What an antibody Fv needs at the surface of an LprI-like domain

The target was a lysozyme inhibitor LprI-like N-terminal domain-containing protein from Alphaproteobacteria. The starting design, an antibody Fv, had no reliably defined position on it. Every structure and every change in binding described here was computed, not measured.

Target: MTTLATLTLLIAAAPAPAQEWNCENPLTQSEMNYCAHQDYKKSDARLNEVWSRAAADAKARDADNTDMDDGRPGYFETLLEGQRSWLAYRDAHCRMEGYEARGGSLEPLLVATCKDHLTQLRSAELEALLETY

Starting design: VH: DVQLQESGPSLVKPSQTLSLTCSVTGDSVTRGEWSWIRKFPGNRLEYMGYVDKGGDTYYNPSLKSRISITRDTSKNQYYLDLNSVTTEDTATYYCANLDKGYWGQGTLVTVSA VL: DIVLTQSPATLSVTPGNSVSLSCRASQSIYHDFHWYQQKSHESPRLLIKYVDDLNSGIPSRFSGSGSGTDFTLSINSVETEDFGMYFCQQRDGHTITFGGGTKLEIK

Co-folded model of the target and the binder:
């Protein structure tokens, strides 16, 4: 009696090469998902820029108003509280929008599109705060 | 002059609930955000959750089914309950206010049969 | 889920030299990013808050910089009291994560 011992070799798959698509005319779901994610990355980078200015402005206003003590939070603390709440809202809301296609290949597109939109709106809100002052 | 002090058992059996108290002096648990953080063997820090100034709680998603954070404003304390513990929950537990940089001294909790 | 990756894991330095510790985030962070020091048998100590704000009582040889996904803690002229663990920490909404740490040790 010959016993065959099967040795299963686990081969780690090499990472796939990064794909670069022209997002002017995406045709497949994979292309659309990639392009929607790229749009979100751009709006996220814009929000980083605007946030840096808004944070600096709020800190400067705190320094200029050190004599005002009405027991309420300062400008930066208040701005930060708003940003923290907005991030939680964005992620939960966009998860819910993605659930229109829950578990499918469309879900990442819906999430990224939602995040891109809400991130653009947040940048505009912060810019409006800076323009007023 | 702000102090945070953890208290509770140093040994808990598997499947039981780990319960800790943070006593706060020099500030109020109704101001800011009051967290629990743990440090595993090997120096890995893990955020567990916090209670905010209004009493709302927010948890690390990896713990959400097992964790409860509560507070008692009259005693100026807040609490951690971690259900169904295993040996992987052995860690040093800290209470903290991260925004203000306040930390307790930490308490080692060992989960062992 | 924002993952913070600190490098190097261990950094050996002769006192008096300057060093930089790196923390890379898997996603952009909006200035809600902080640095901690932890020495043996001590609690973590907040060094730098909001990327570049030196915490009260922290020596000016510590500084922070960075934006987006790349953040740096710099220690100008390391002193013997600076040896220990250094952690980065971020907040994304209500979710807080820590880096794996960098051990700063004497060369």
């Amino acid at each position: 009696m010959t016993t065959l011992a099967t040795l299963t070799l686990l081969i780690a798959a090499a990472p796939a090469p990064a794909q670069e698509w022209n997002c002017e005319n995406p045709l497949t779901q994979s292309e659309m998902n990639y392009c929607a994610h790229q749009d979100y990355k751009k709006s996220d980078a814009r929000l980083n820029e605007v946030w840096s200015r808004a944070a600096a402005d709020a800190k400067a206003r705190d320094a200029d108003n050190t004599d005002m003590d009405d027991g309420r939070p300062g400008y930066f603390e208040t701005l930060l509280e708003g940003q923290r709440s907005w991030l939680a809202y964005r992620d939960a809301h966009c998860r819910m929008e993605g659930y229109e296609a829950r578990g499918g290949s469309l879900e990442p597109l819906l999430v990224a599109t939602c995040k891109d939109h809400l991130t653009q709106l947040r940048s505009a809100e912060l810019e409006a705060l800076l323009e007023t002052y | 002059d702000v102090q945070l002090q953890e208290s509770g058992p140093s040994l808990v059996k598997p499947s039981q609930t780990l319960s800790l108290t943070c006593s706060v002096t020099g500030d109020s648990v109704t101001r800011g955000e009051w967290s629990w953080i743990r440090k595993f063997p090997g120096n890995r820090l893990e955020y567990m959750g916090y209670v905010d100034k209004g009493g709302d709680t927010y948890y690390n998603p990896s713990l959400k089914s097992r964790i409860s954070i509560t507070r008692d404003t009259s005693k100026n304390q807040y609490y951690l309950d971690l259900n169904s513990v295993t040996t992987e929950d052995t860690a040093t537990y800290y209470c903290a206010n991260l925004d203000k940089g306040y930390w307790g001294q930490g308490t080692l909790v060992t989960v062992s049969a | 889920d924002i993952v913070l990756t600190q490098s190097p894991a261990t950094l050996s330095v002769t006192p008096g030299n300057s060093v930089s510790l790196s923390c890379r985030a898997s996603q952009s962070i909006y200035h809600d990013f902080h640095w901690y020091q932890q020495k043996s048998h001590e609690s973590p100590r907040l060094l730098i808050k909001y990327v570049d704000d030196l915490n009260s009582g922290i020596p000016s040889r510590f500084s922070g910089s960075g934006s987006g996904t790349d953040f740096t803690l710099s220690i100008n002229s390391v002193e013997t009291e600076d040896f220990g663990m250094y952690f980065c920490q971020q907040r994304d909404g209500h979710t807080i994560t820590f880096g794996g740490g960098t051990k700063l040790e004497i060369k």

HC and LC mark the binder's heavy and light chains, each numbered sequentially along the sequence shown. Residues without either label belong to the target.

Round 1. With HC K53F + LC R91E swapped in, the Fv ended up a weaker predicted binder. The edits removed a positive charge from CDR-H2 and reversed one in CDR-L3. Neither version settled on the target, so contacts could not explain the decline.

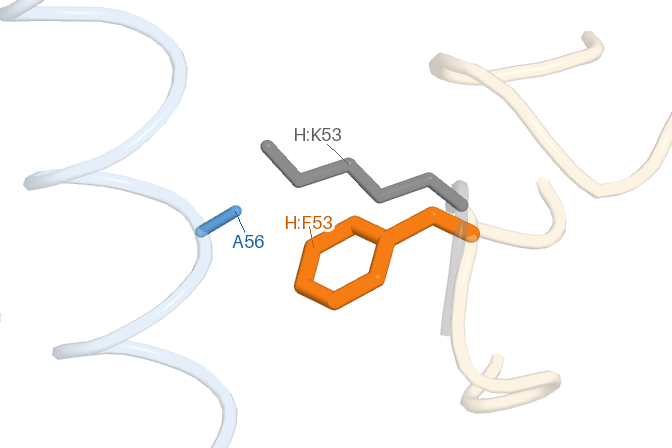
HC K53F near target Ala56, with the old side chain in gray, the new one in orange and the target in blue. Dashes in these pictures mark polar contacts in a single prediction; the text goes by what most predictions agree on, which may be fewer bonds.

Round 2. LC Y30W was expected to leave affinity about where it was. The larger ring in CDR-L1 did come with a defined pose, hydrogen-bonding to Asn48 and lying against Trp51, Gln83 and Leu87. These contacts brought no clear advantage, and the starting design was retained.

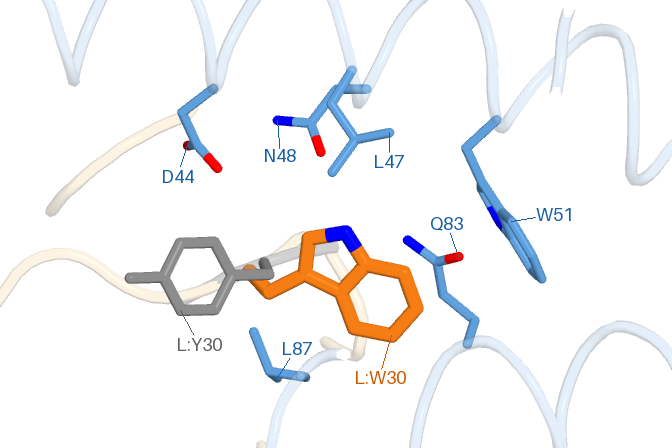
LC Y30W with target Asn48, Trp51, Gln83 and Leu87.

Round 3. LC Y30F + LC D32V, when modeled, appeared to impair binding. CDR-L1 lost both a hydroxyl and a carboxylate, becoming more hydrophobic. With no dependable pose before or after, the cause remained open.

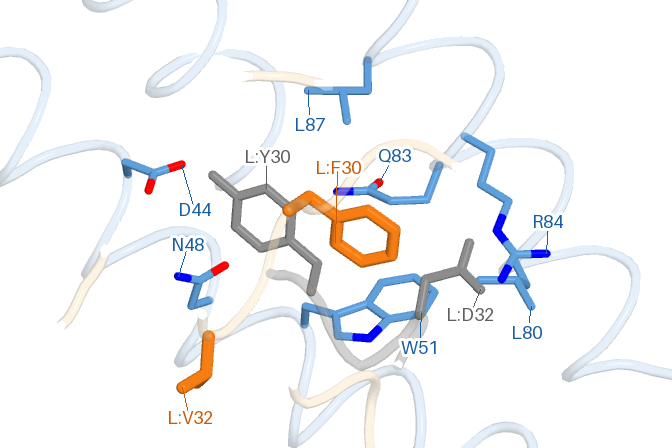
LC Y30F + LC D32V with target Asp44, Trp51, Arg84 and Leu87.

Round 4. Swapping in LC S28Y gave a weaker binder in the prediction. A bulky ring replaced a small polar side chain in CDR-L1, but the Fv still found no definite site, leaving no contacts to interpret.

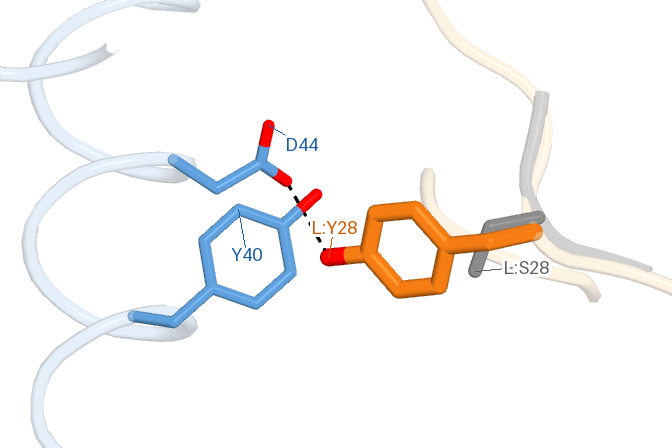
LC S28Y beside target Tyr40 and Asp44.

Round 5. LC Y30T was expected to lower affinity, and the placement remained uncertain. Threonine kept a hydroxyl but gave up the ring. Since tryptophan had been tolerated here, size and reach may have mattered.

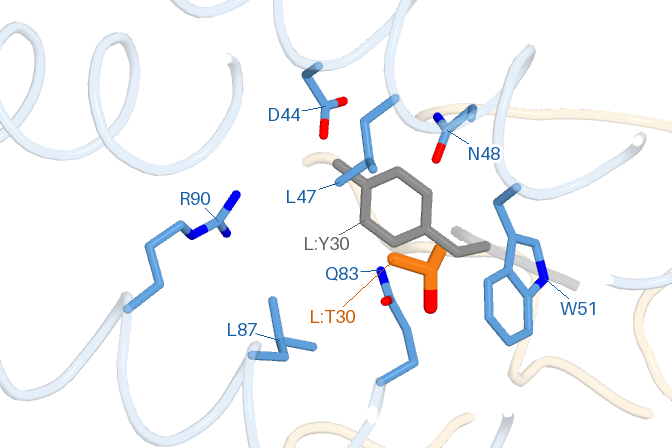
LC Y30T with target Asp44, Leu47, Asn48 and Leu87.

Round 6. Modeling HC K53R + LC T95Y suggested enhanced binding, and the pair was carried forward. The Fv now took a defined pose, with HC Arg53 forming a salt bridge to Glu81, while LC Tyr95 made no persistent contact. Arginine's broad guanidinium group suits a carboxylate, making it a plausible contributor, but neither edit was tested alone.

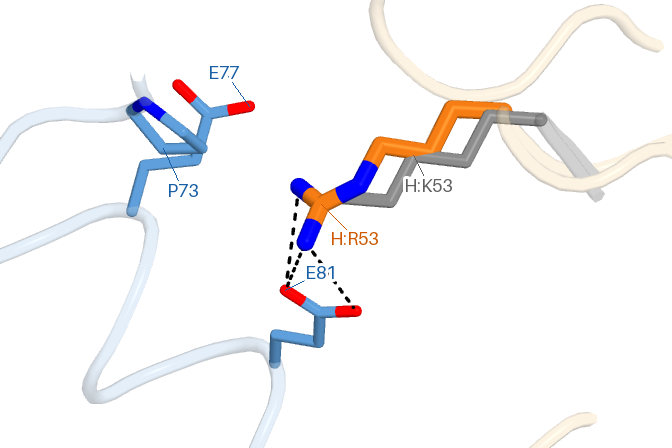
HC K53R with target Pro73, Glu77 and Glu81.

Round 7. Given HC R53S + LC H31F, the Fv became a weaker predicted binder than the best design so far. HC Arg53 had paired with Glu81, and LC His31 had rested on Trp51 while hydrogen-bonding to Ser52. Serine could not supply the charge, nor phenylalanine the hydrogen bond, and the pose became unreliable. Either loss could have been responsible.

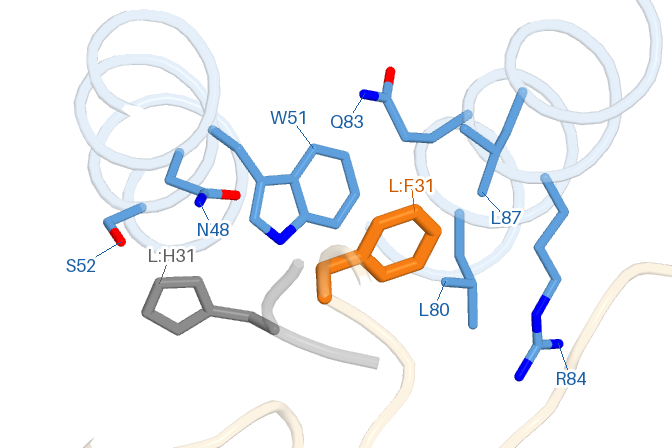
LC H31F with target Asn48, Trp51 and Ser52.

Round 8. LC R91H was expected to raise affinity, and it joined the best design so far. LC Arg91 in CDR-L3 had pressed against Arg84, putting like charges together. Histidine, usually neutral, kept the packing and added a hydrogen bond, so relief of repulsion probably helped. CDR-L1 also gained a hydrogen bond from the LC Tyr30 backbone to Trp51, and packing of LC His31 on Ser52.

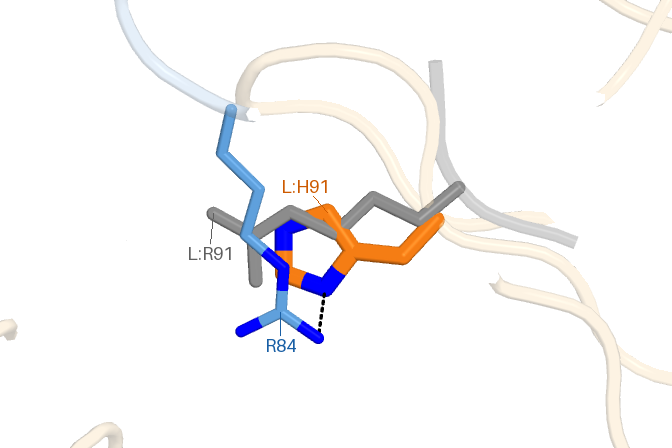
LC R91H beside target Arg84.

Round 9. In the model, LC Y50R appeared to impair binding severely. LC Tyr50 in CDR-L2 had covered Phe76 and Leu80, and with arginine there the Fv no longer held a clear position. A flexible, charged side chain was presumably a poor match for this hydrophobic patch.

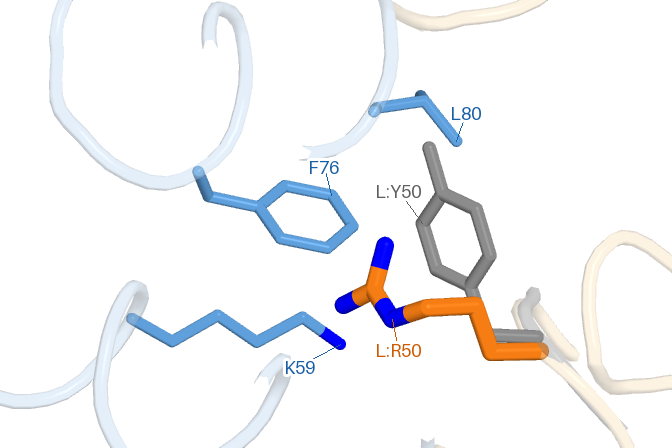
LC Y50R with target Lys59, Phe76 and Leu80.

Round 10. Substituting HC R53E left a much weaker predicted binder. HC Arg53 had lain against Pro73 and formed the salt bridge with Glu81; the variant had no trustworthy pose. Reversing the charge likely turned attraction into repulsion, as well as shortening the side chain.

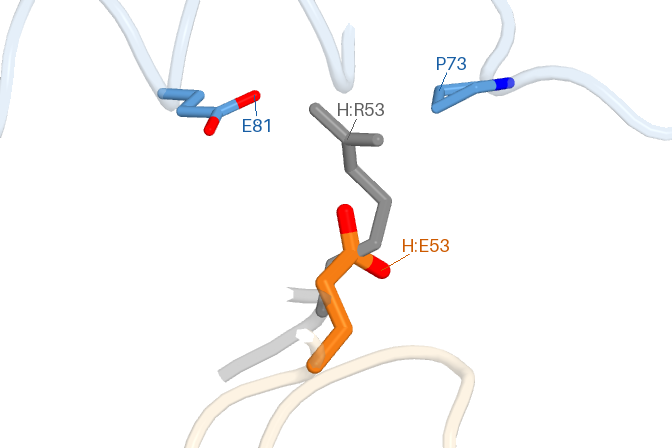
HC R53E with target Pro73 and Glu81.

Round 11. LC H94S was expected to lower affinity sharply. LC His94 in CDR-L3 had only grazed Arg84, Ser85 and Ala88, yet the serine variant lost its defined placement. Such light contacts did not account for so large an effect. The histidine may have supported the loop's shape.

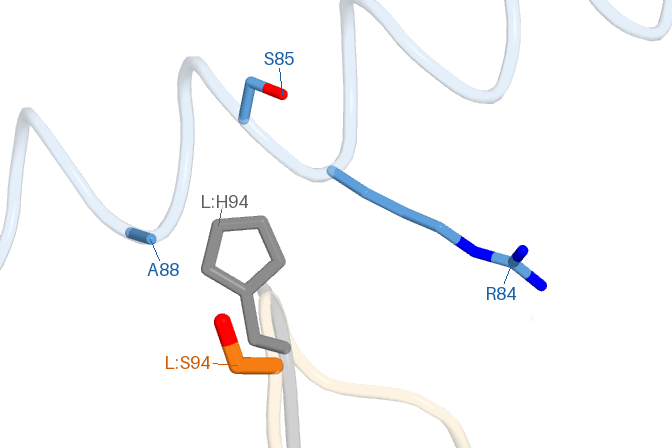
LC H94S with target Arg84, Ser85 and Ala88.

Round 12. The modeled pair LC S28H + LC Y50L appeared to weaken binding. LC His28 preserved serine's hydrogen bond to Asp44 and also packed against that residue. LC Leu50, however, reached only Phe76, whereas tyrosine had covered Leu80 too. The CDR-L1 contacts gained in round 8 also disappeared. Reduced hydrophobic coverage was a plausible cause, though the edits were not separated.

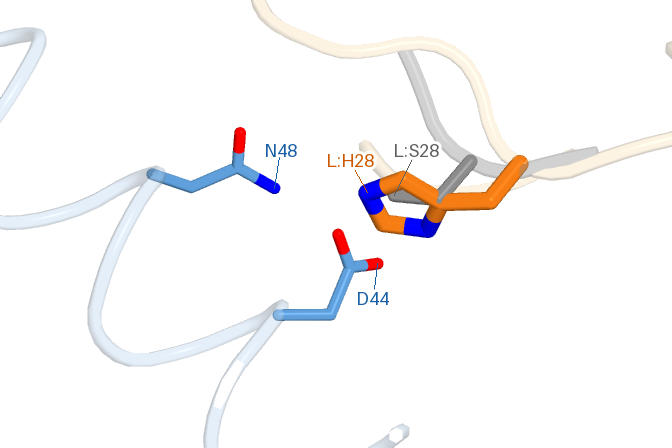
LC S28H with target Asp44 and Asn48.

Round 13. Exchanging in LC G93V produced a weaker binder by prediction. The CDR-L3 glycine had skimmed Arg84, Leu87 and Ala88, while valine brushed only Arg84. LC Ser28 gained a hydrogen bond to Asn48, and LC Tyr30 gained packing on Trp51 and Gln83. But the salt bridges from HC Glu33 to Arg84 and HC Arg53 to Glu81 were lost, along with the Pro73 contact. The branched side chain may have tilted the Fv at the heavy chain's expense.

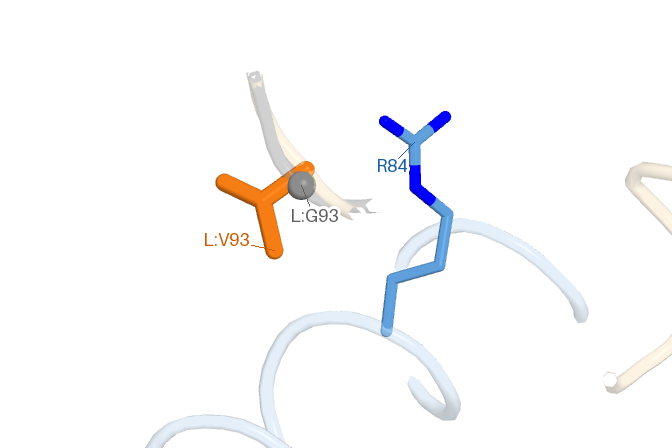
LC G93V beside target Arg84.

Round 14. LC Y30F, this time alone, was expected to reduce affinity greatly. The tyrosine side chain had hydrogen-bonded to Asp44 and Arg90 while packing against Asp44, Leu47, Asn48 and Leu87. Removing just its hydroxyl left the pose undefined. Taken with the threonine and tryptophan variants, this suggested a need for a large ring that can also hydrogen-bond.

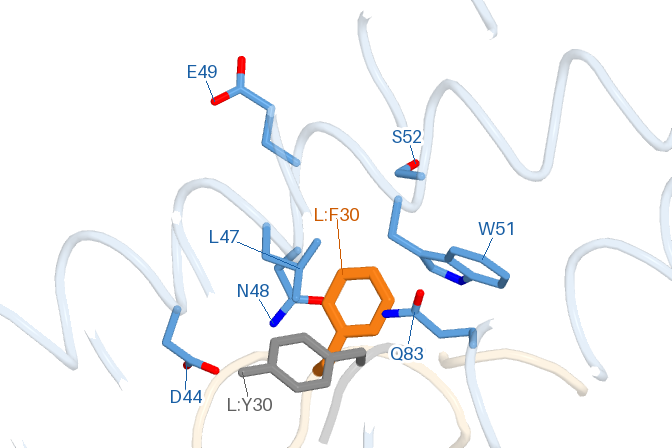
LC Y30F with target Asp44, Leu47, Asn48 and Trp51.

Round 15. When LC D92Y was modeled, it appeared to enhance binding, and it was kept. LC Asp92 in CDR-L3 had sat close to the like charge of Asp91. Tyrosine instead packed on Leu87 and Asp91 and hydrogen-bonded to Arg90 and Asp91. As in round 8, the gain probably came from trading repulsion for a polar ring.

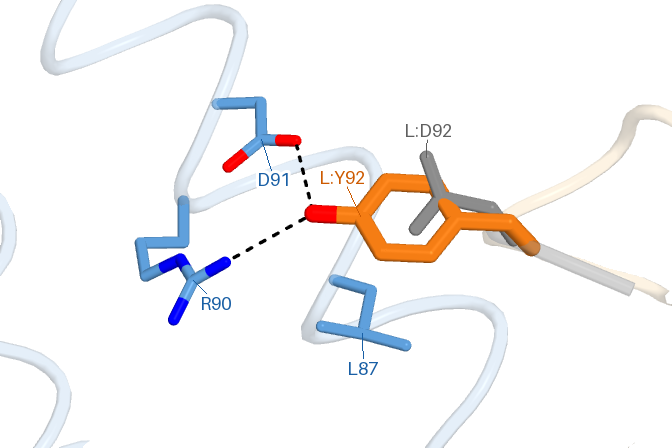
LC D92Y with target Leu87, Arg90 and Asp91.

Round 16. With LC G93A in place, predicted binding ended up much like that of the best design so far. Alanine settled against Leu87 and Ala88, which glycine had scarcely reached, and LC Tyr30 gained a hydrogen bond to Tyr40. There seemed to be room for a methyl group, unlike the earlier valine, but without a clear benefit glycine stayed.

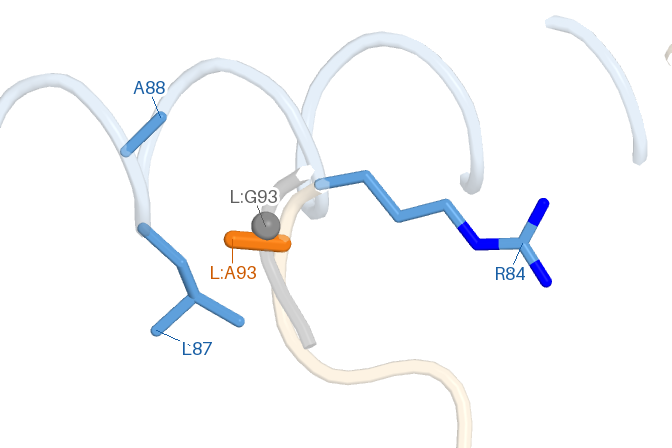
LC G93A with target Arg84, Leu87 and Ala88.

Round 17. HC E33K + LC Y50I was expected to lower affinity drastically. HC Glu33 in CDR-H1 had formed a salt bridge with Arg84, and LC Tyr50 had covered Phe76 and Leu80. The variant could not be placed with confidence. Lysine would repel Arg84 and isoleucine would offer less surface, but their shares of the loss were unknown.

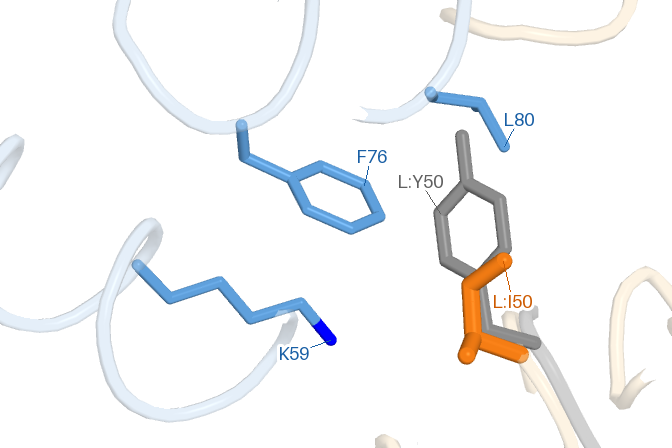
LC Y50I with target Lys59, Phe76 and Leu80.

The best design overall came from round 15 and carried HC K53R + LC R91H + LC D92Y + LC T95Y. Its predicted binding was far better than the starting design's, with moderate confidence in the interface.

Final design: VH: DVQLQESGPSLVKPSQTLSLTCSVTGDSVTRGEWSWIRKFPGNRLEYMGYVDRGGDTYYNPSLKSRISITRDTSKNQYYLDLNSVTTEDTATYYCANLDKGYWGQGTLVTVSA VL: DIVLTQSPATLSVTPGNSVSLSCRASQSIYHDFHWYQQKSHESPRLLIKYVDDLNSGIPSRFSGSGSGTDFTLSINSVETEDFGMYFCQQHYGHYITFGGGTKLEIK

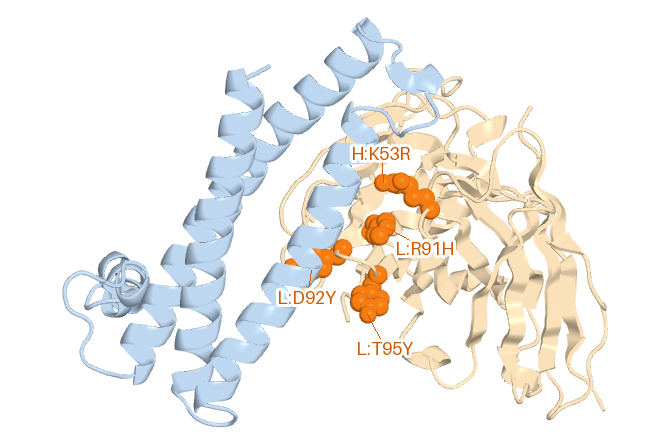
The final complex, with the target in pale blue, the binder in pale orange and the side chains changed from the start as orange spheres.

On this mostly helical surface, the predictions favored matched charges. Arg84 was the hub, forming salt bridges with HC Glu33, HC Asp99 and LC Asp32, and a hydrogen bond with the uncharged ring of LC His91. Glu81 was best served by arginine at HC 53, and Lys59 paired with LC Asp53.

They also favored rings, usually ones able to hydrogen-bond: tyrosine at LC 30 for Asp44, Leu47, Leu87 and Arg90, and at LC 92 for Leu87, Arg90 and Asp91. LC Tyr50 covered Phe76 and Leu80, LC His31 met Trp51 and Ser52, and LC His94 was worth keeping despite its modest contact with Ser85. Small residues sufficed at LC 28, where serine bonded to Asp44, and at LC 93, where glycine or alanine fitted.

The models argued against placing like charges opposite Arg84, Glu81 or Asp91, putting arginine on the Phe76 and Leu80 patch, stripping the hydroxyl or ring from LC Tyr30, and crowding LC 93 with a branched side chain.